Scientist: The target is 2-amino-4-hydroxy-6-hydroxymethyldihydropteridine pyrophosphokinase from Muribaculaceae: MNRVQHHEAVISLGSNVVEAEAMLREAIARLRLIGSEIVVSQFYNTPDISGSGKVYGNAVLSGVFGLDAVSLQSRCKDIENSMGRRLSSSCVVIDIDIVVFDGEVIRPVDYGREYFTIGMDYIKAGRLLD

The starting design is a 65-residue minibinder: MSFVERVAKAAFRRPGGVPLVSRRYKQIKAIEARSGGDEEATRAALERRYRRSPYLRRLFEEASQ

Modelled complex:
Amino acid sequence: MNRVQHHEAVISLGSNVVEAEAMLREAIARLRLIGSEIVVSQFYNTPDISGSGKVYGNAVLSGVFGLDAVSLQSRCKDIENSMGRRLSSSCVVIDIDIVVFDGEVIRPVDYGREYFTIGMDYIKAGRLLD
Amino acid sequence: MSFVERVAKAAFRRPGGVPLVSRRYKQIKAIEARSGGDEEATRAALERRYRRSPYLRRLFEEASQ
Repeated sequence: MNRVQHHEAVISLGSNVVEAEAMLREAIARLRLIGSEIVVSQFYNTPDISGSGKVYGNAVLSGVFGLDAVSLQSRCKDIENSMGRRLSSSCVVIDIDIVVFDGEVIRPVDYGREYFTIGMDYIKAGRLLD
Repeated sequence: MSFVERVAKAAFRRPGGVPLVSRRYKQIKAIEARSGGDEEATRAALERRYRRSPYLRRLFEEASQ
């Protein structure tokens, strides 16, 4: 790997467990280990669109990564798995989804959803996580 | 309109694109300032600084047209 490209990614983070803020912070910390120039929106909540009755804690993260889209997706999956899965199908410890990669939308449904658009608006307004 | 302003507009208008985030934009503005605001010098410095960024290279090309 002699020529590393610096790819930009915008990542949607979500958790619907009681400790959602801690899960978001842990995921962000792990992403900072593999990315640079990280900018994260303030946290916000959205209703679960699946109708589970749960409330998601959310954030949007923008950063620079030396990984192509497939490799970054694999690393995001590894982070999700390492943070644990609960057996309940309605329980989401952490979701980490790449929505935009190098300026191209790769998850168009997510791109238009409130759980992503609020975080993008926060970043645009400078409402960033400390 | 300055080159940097054209870059920002290109980012904002890209299909599926993302506006430059505030930290990245501040870095770009700092390069413009260090280049004396000269558009050719600014573009050259930005292309050198971000030569390994496919996204920014595309934006710089679009802003040059």

How does it sit?

Colleague: The complexes are computed models, so every binding outcome is a prediction rather than a measurement. The binder's loop residue Arg14 forms a salt bridge with target Glu104. In binder helix 2, Pro19 rests against target Lys124, Arg23 meets target Val39 and the Ile38 backbone, and Arg24 pairs with target Glu8 and Glu37. Binder Arg52, in a loop, shares a backbone hydrogen bond with target His6 and lies near the target's similarly charged Arg3. From binder helix 4, Tyr55 covers target Glu8, Asp102 and Gly103, while Arg58 hydrogen-bonds to that aspartate's backbone.

Scientist: Would R24P disrupt binding to the target?

Colleague: Yes, predicted binding is severely disrupted. Binder Arg24 pairs with target Glu8 and Glu37 in the parent, but with proline the binder cannot be placed reliably. Losing the charge and distorting helix 2 could both contribute.

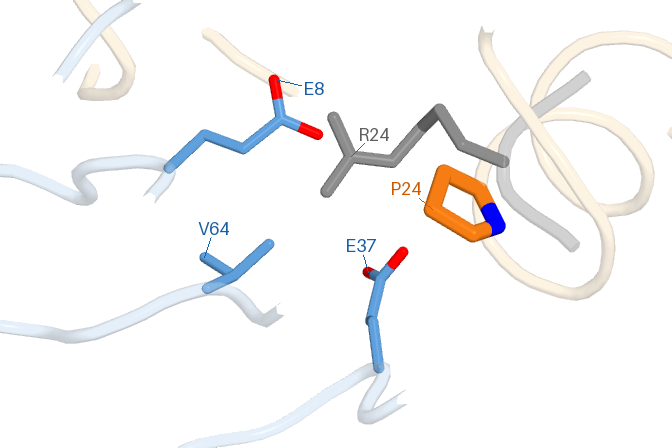
R24P with target Glu8, Glu37 and Val64, showing the old side chain in gray, the new in orange and target residues in blue. These views use one predicted model apiece and draw its polar contacts as dashes; some don't hold up in repeat predictions, and the text doesn't count them.

Scientist: Evaluate S22L/Y25K: better binder, worse binder, or equivalent?

Colleague: A far better binder, as modelled. Neither original helix 2 residue keeps in contact with the target. Binder Leu22 now reaches target Ile123, a suitable hydrophobic partner, while Lys25 stays unengaged. Binder Val18, Pro19 and Arg23 also gain contacts with target Lys124, Ser62 and Glu8, respectively. The edits cannot be credited separately, and both enter the new parent.

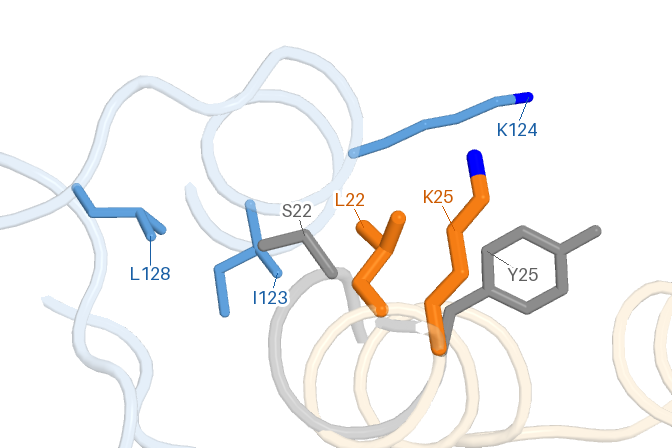
S22L/Y25K with target Ile123, Lys124 and Leu128.

Scientist: If we swap in Y55F, does the binder hold on any differently?

Colleague: Yes, it is predicted to hold on better. Either ring lies against target Glu8, Asp102 and Gly103, so the contacts don't explain the gain. Perhaps tyrosine's hydroxyl is costly to bury there. Phe55 is carried forward.

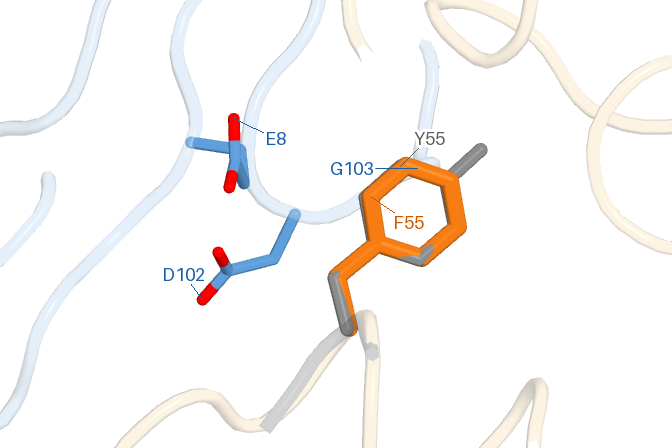
Y55F with target Glu8, Asp102 and Gly103.

Scientist: Would R14K/P54G disrupt binding?

Colleague: Yes, predicted binding weakens. Binder Lys14 keeps the charge but loses the salt bridge to target Glu104, possibly through its shorter reach. Binder Gly54 gives up proline's rigidity in helix 4 and its faint contact with target Gln5, His6, His7 and Asp102. Either edit could be responsible.

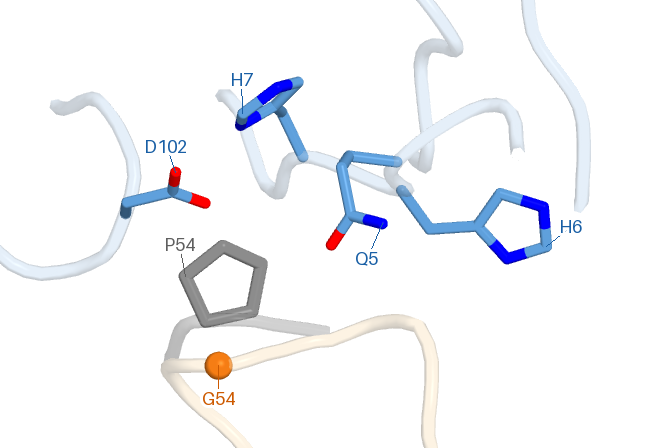
P54G with target Gln5, His6, His7 and Asp102.

Scientist: Is P54L/F55Y better, worse, or equivalent?

Colleague: Far worse, by prediction. Binder Leu54 only grazes target Gln5, and binder Arg23 trades its salt bridge with target Glu37 for a backbone hydrogen bond. Binder Tyr55 keeps the ring's contacts but restores the hydroxyl disfavored earlier.

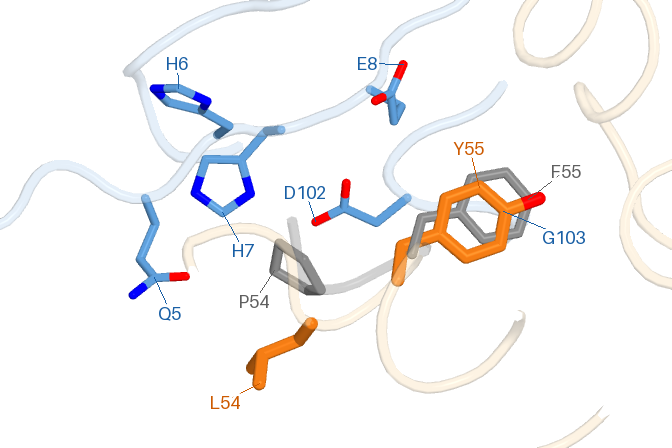
P54L/F55Y with target Gln5, His6, Glu8, Asp102 and Gly103.

Scientist: With P15A/F55V, does the binder's hold change?

Colleague: Yes, it is expected to lose much of its hold. The binder's loop residue Pro15 nestles against target Val100, Gly103, Val105 and Tyr111; alanine keeps only Val100 and Tyr111. Binder Val55 also falls short of target Gly103. Both smaller side chains plausibly leave this surface underfilled.

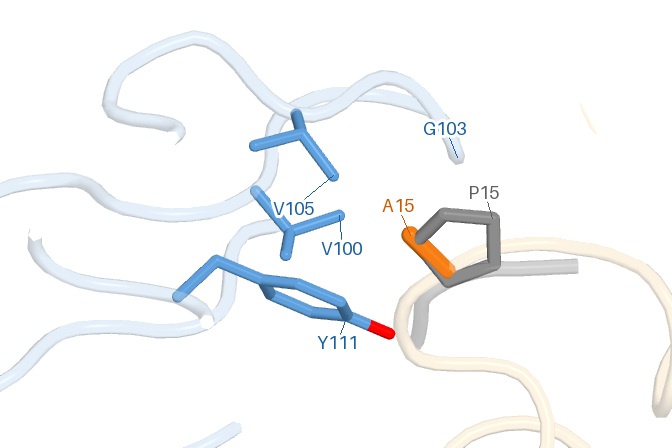
P15A with target Val100, Gly103, Val105 and Tyr111.

Scientist: Would P54K disrupt binding?

Colleague: Yes, modelled binding drops sharply. Of the proline's light contacts, binder Lys54 retains only target Gln5, and binder Arg23 again loses its salt bridge to target Glu37. Since Pro54 touches so little, its value may lie in shaping the backbone near the start of helix 4, which would also fit the glycine and leucine variants.

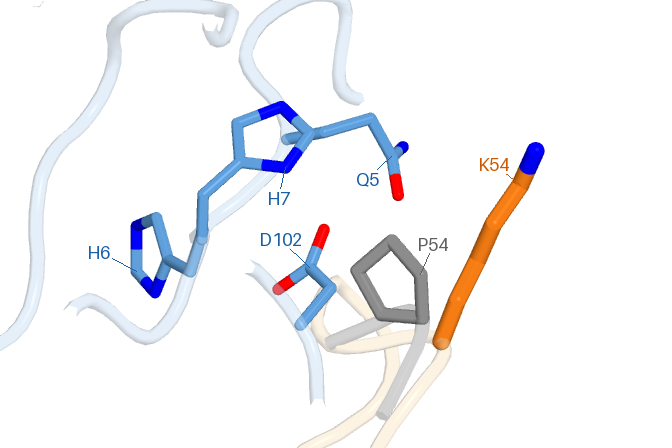
P54K with target Gln5, His6, His7 and Asp102.

Scientist: Evaluate P15V/P19I: better, worse, or equivalent?

Colleague: A far worse binder in the prediction. Binder Val15 keeps only target Tyr111 from proline's patch. Binder Ile19 stays on target Met120 but exchanges Ser62 for Ile123, and binder Arg23's salt bridge to target Glu37 disappears. Branched hydrophobic residues apparently cannot replace both prolines together.

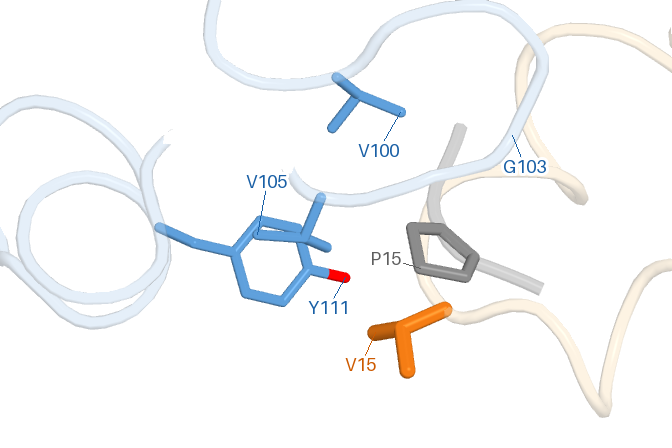
P15V with target Val100, Gly103, Val105 and Tyr111.

Scientist: If we swap in V21M/R51P, does it hold on differently?

Colleague: Yes, its computed hold improves. Binder position 21 has no lasting contact either way. Binder Pro51, unlike the arginine, makes a backbone hydrogen bond to target His6, and neighboring Arg52 gains a hydrogen bond to target Val4's backbone while ceasing to lean on His6. Proline may preorganize this loop, though its effect isn't isolated. Both edits join the parent.

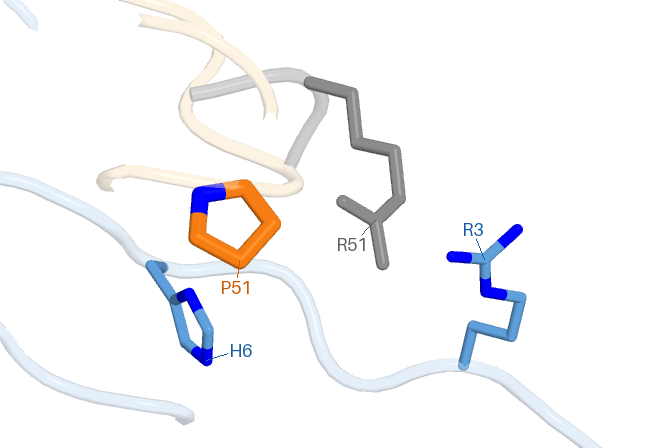
R51P with target Arg3 and His6.

Scientist: Would R52W disrupt binding?

Colleague: Yes, predicted binding suffers greatly. Binder Arg52 lies along target Arg3 and Gln5 and hydrogen-bonds to the Val4 and His6 backbones. Tryptophan instead leans on target His6 and Val64, and binder Pro51 loses its hydrogen bond too. That network seems to outweigh any repulsion between the arginines.

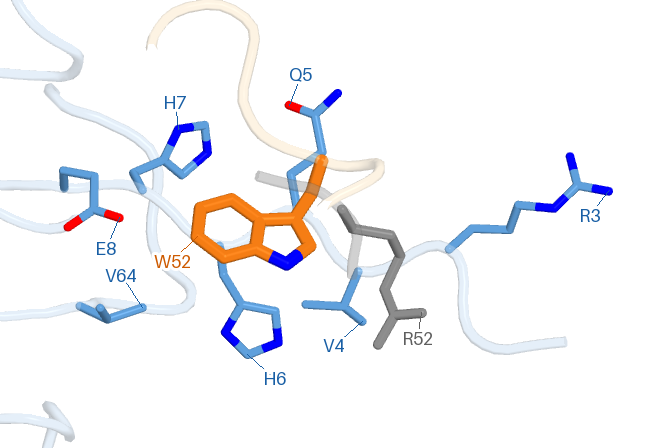
R52W with target Arg3, Val4, Gln5, His6 and Val64.

Scientist: How does R23L/P54S compare: better, worse, or equivalent?

Colleague: It is modelled as far worse. Binder Arg23 forms salt bridges with target Glu8 and Glu37 and hydrogen bonds with Ser62 and the Glu37 backbone. Leucine merely rests against target Glu37 and Val39. Binder Ser54 just brushes target Asp102 and lacks proline's constraint, so both edits may hurt.

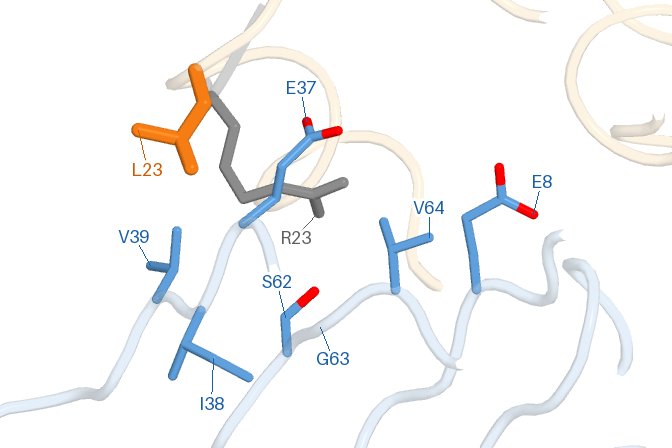
R23L with target Glu8, Glu37, Val39 and Ser62.

Scientist: Does swapping in R52L/F55I change the hold?

Colleague: Yes, the predicted hold is much weaker. Binder Leu52 replaces arginine's network with a backbone hydrogen bond to target Gln5, and binder Pro51 lets go of target His6. Binder Ile55, like valine, misses target Gly103, suggesting that a flat ring covers this spot better.

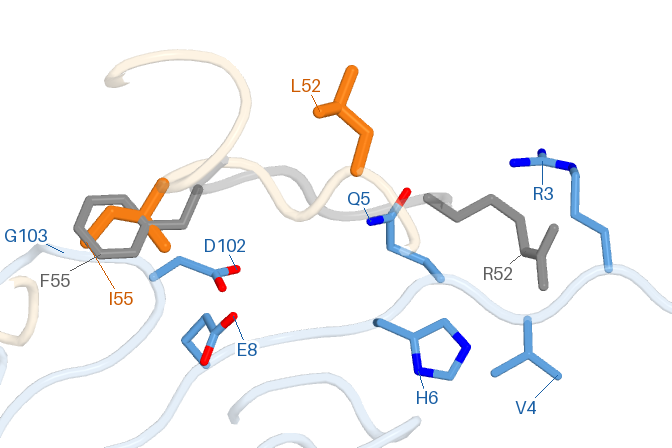
R52L/F55I with target Arg3, Gln5, His6, Glu8, Asp102 and Gly103.

Scientist: Would P15Y disrupt binding?

Colleague: Yes, a large loss is predicted. Binder Tyr15 keeps target Tyr111 and reaches Phe116 and Met120, but leaves Val100, Gly103 and Val105. Alanine and valine also lose part of that patch, so proline's particular shape probably matters more than size.

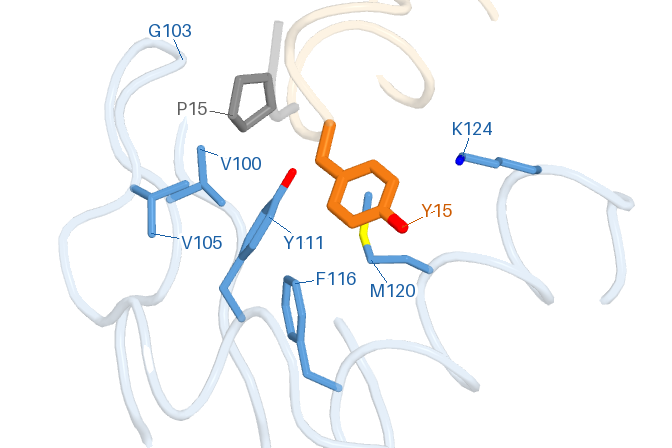
P15Y with target Val100, Gly103, Val105, Tyr111, Phe116 and Met120.

Scientist: Evaluate R52W/F55N: better, worse, or equivalent?

Colleague: Far worse, as computed. Binder Trp52 again drops arginine's hydrogen bonds, settling against target His6, Glu8 and Val64. Binder Asn55 hydrogen-bonds to target Glu8 but forfeits the ring's packing, while binder Arg23 loses its salt bridge to that glutamate. The new contacts apparently don't compensate.

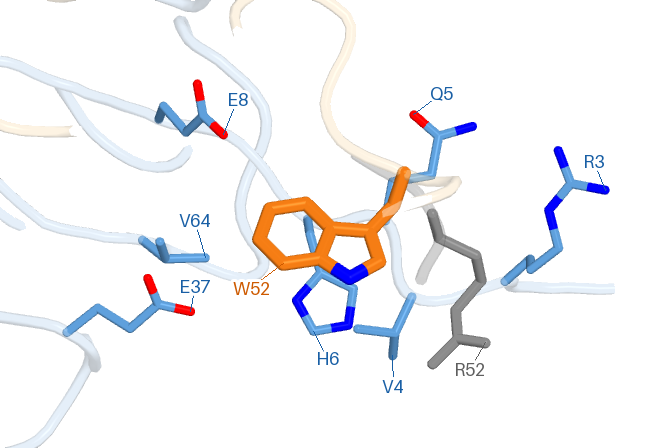
R52W with target Arg3, Val4, Gln5, His6, Glu8 and Val64.

Scientist: With P19D, does the binder hold on any differently?

Colleague: Yes, it is predicted to lose hold. Binder Pro19 touches target Ser62, Met120 and Ile123. Aspartate hydrogen-bonds to the serine but leaves the methionine and isoleucine, likely because a charged group suits their nonpolar surface poorly.

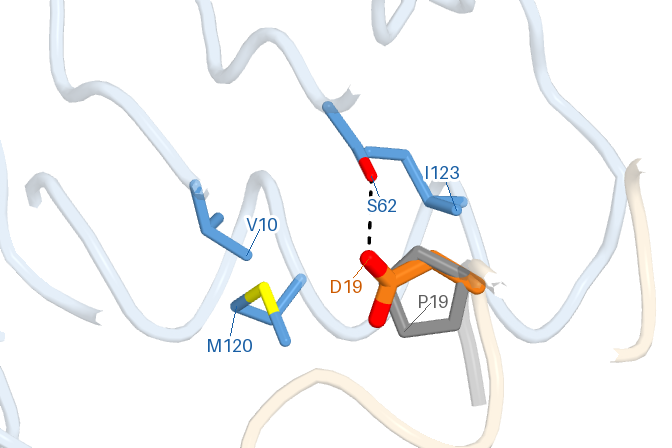
P19D with target Val10, Ser62, Met120 and Ile123.

Scientist: Would V18I/R24M disrupt binding?

Colleague: Yes, weaker binding is expected. Binder Ile18 meets target Lys124 as valine does, but neutral Met24 loses the salt bridges to target Glu8 and Glu37. That is the likelier cause, although the edits aren't separated.

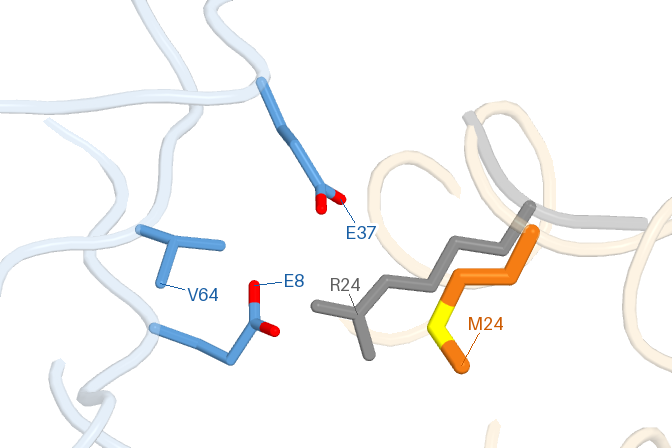
R24M with target Glu8, Glu37 and Val64.

Scientist: Is L20N/P51N better, worse, or equivalent?

Colleague: Predicted binding is far worse. Binder Leu20 lies against target Glu8, whereas asparagine hydrogen-bonds to it. Binder Asn51 loses the bond to target His6, and binder Arg52 releases target Val4 and Gln5. A looser loop and lost packing may both contribute.

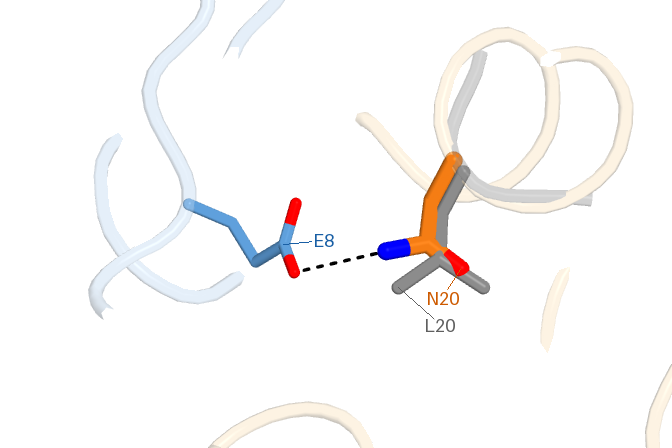
L20N with target Glu8.

Scientist: If we swap in R23I, does the hold change?

Colleague: Yes, the modelled hold weakens. Like leucine, binder Ile23 stays against target Glu37 and Val39 but loses arginine's salt bridges and hydrogen bonds. Binder Pro15 also slips off target Gly103. This single edit suggests that nonpolar contact cannot replace charge pairing here.

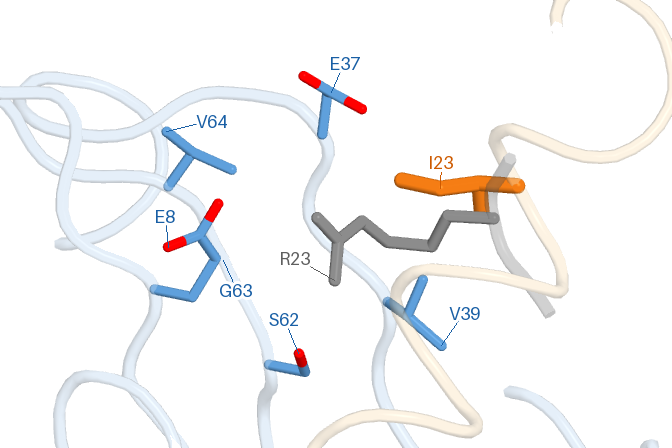
R23I with target Glu8, Glu37, Val39 and Ser62.

Scientist: Which design comes out best overall?

Colleague: The one carrying V21M/S22L/Y25K/R51P/Y55F, predicted to bind far better than the start, with a confidently modelled interface: MSFVERVAKAAFRRPGGVPLMLRRKKQIKAIEARSGGDEEATRAALERRYPRSPFLRRLFEEASQ

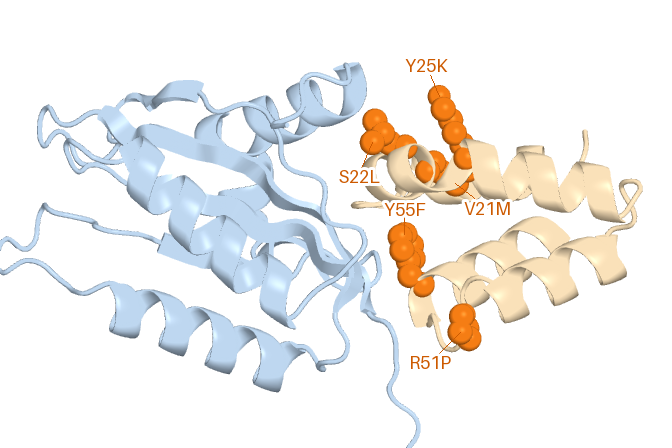
The final complex, with the target in pale blue, the binder in pale orange and side chains that differ from the start as orange spheres.

Scientist: What does this target want from a binder?

Colleague: The predictions favor arginines facing its glutamates: binder Arg23 and Arg24 at target Glu8 and Glu37, and binder Arg14 and Arg58 at target Glu104. They also favor closely fitting nonpolar rings: binder Pro15 on the target patch around Val100 and Tyr111, binder Pro19 against target Met120 and Ile123, and binder Phe55 across target Glu8, Asp102 and Gly103. Binder Val18 and Leu20 add packing. S22L/Y25K helps as a pair, though neither residue keeps a steady contact in the final model.

Along the target's N-terminal stretch, the predictions favor binder Pro51 and Arg52 for hydrogen bonding, with Pro54 probably setting the nearby backbone. They disfavor replacing the interface prolines, making binder positions 23, 24 or 52 hydrophobic, and putting an acid at binder position 19. Variants with smaller or more polar residues in place of Phe55 also fare worse.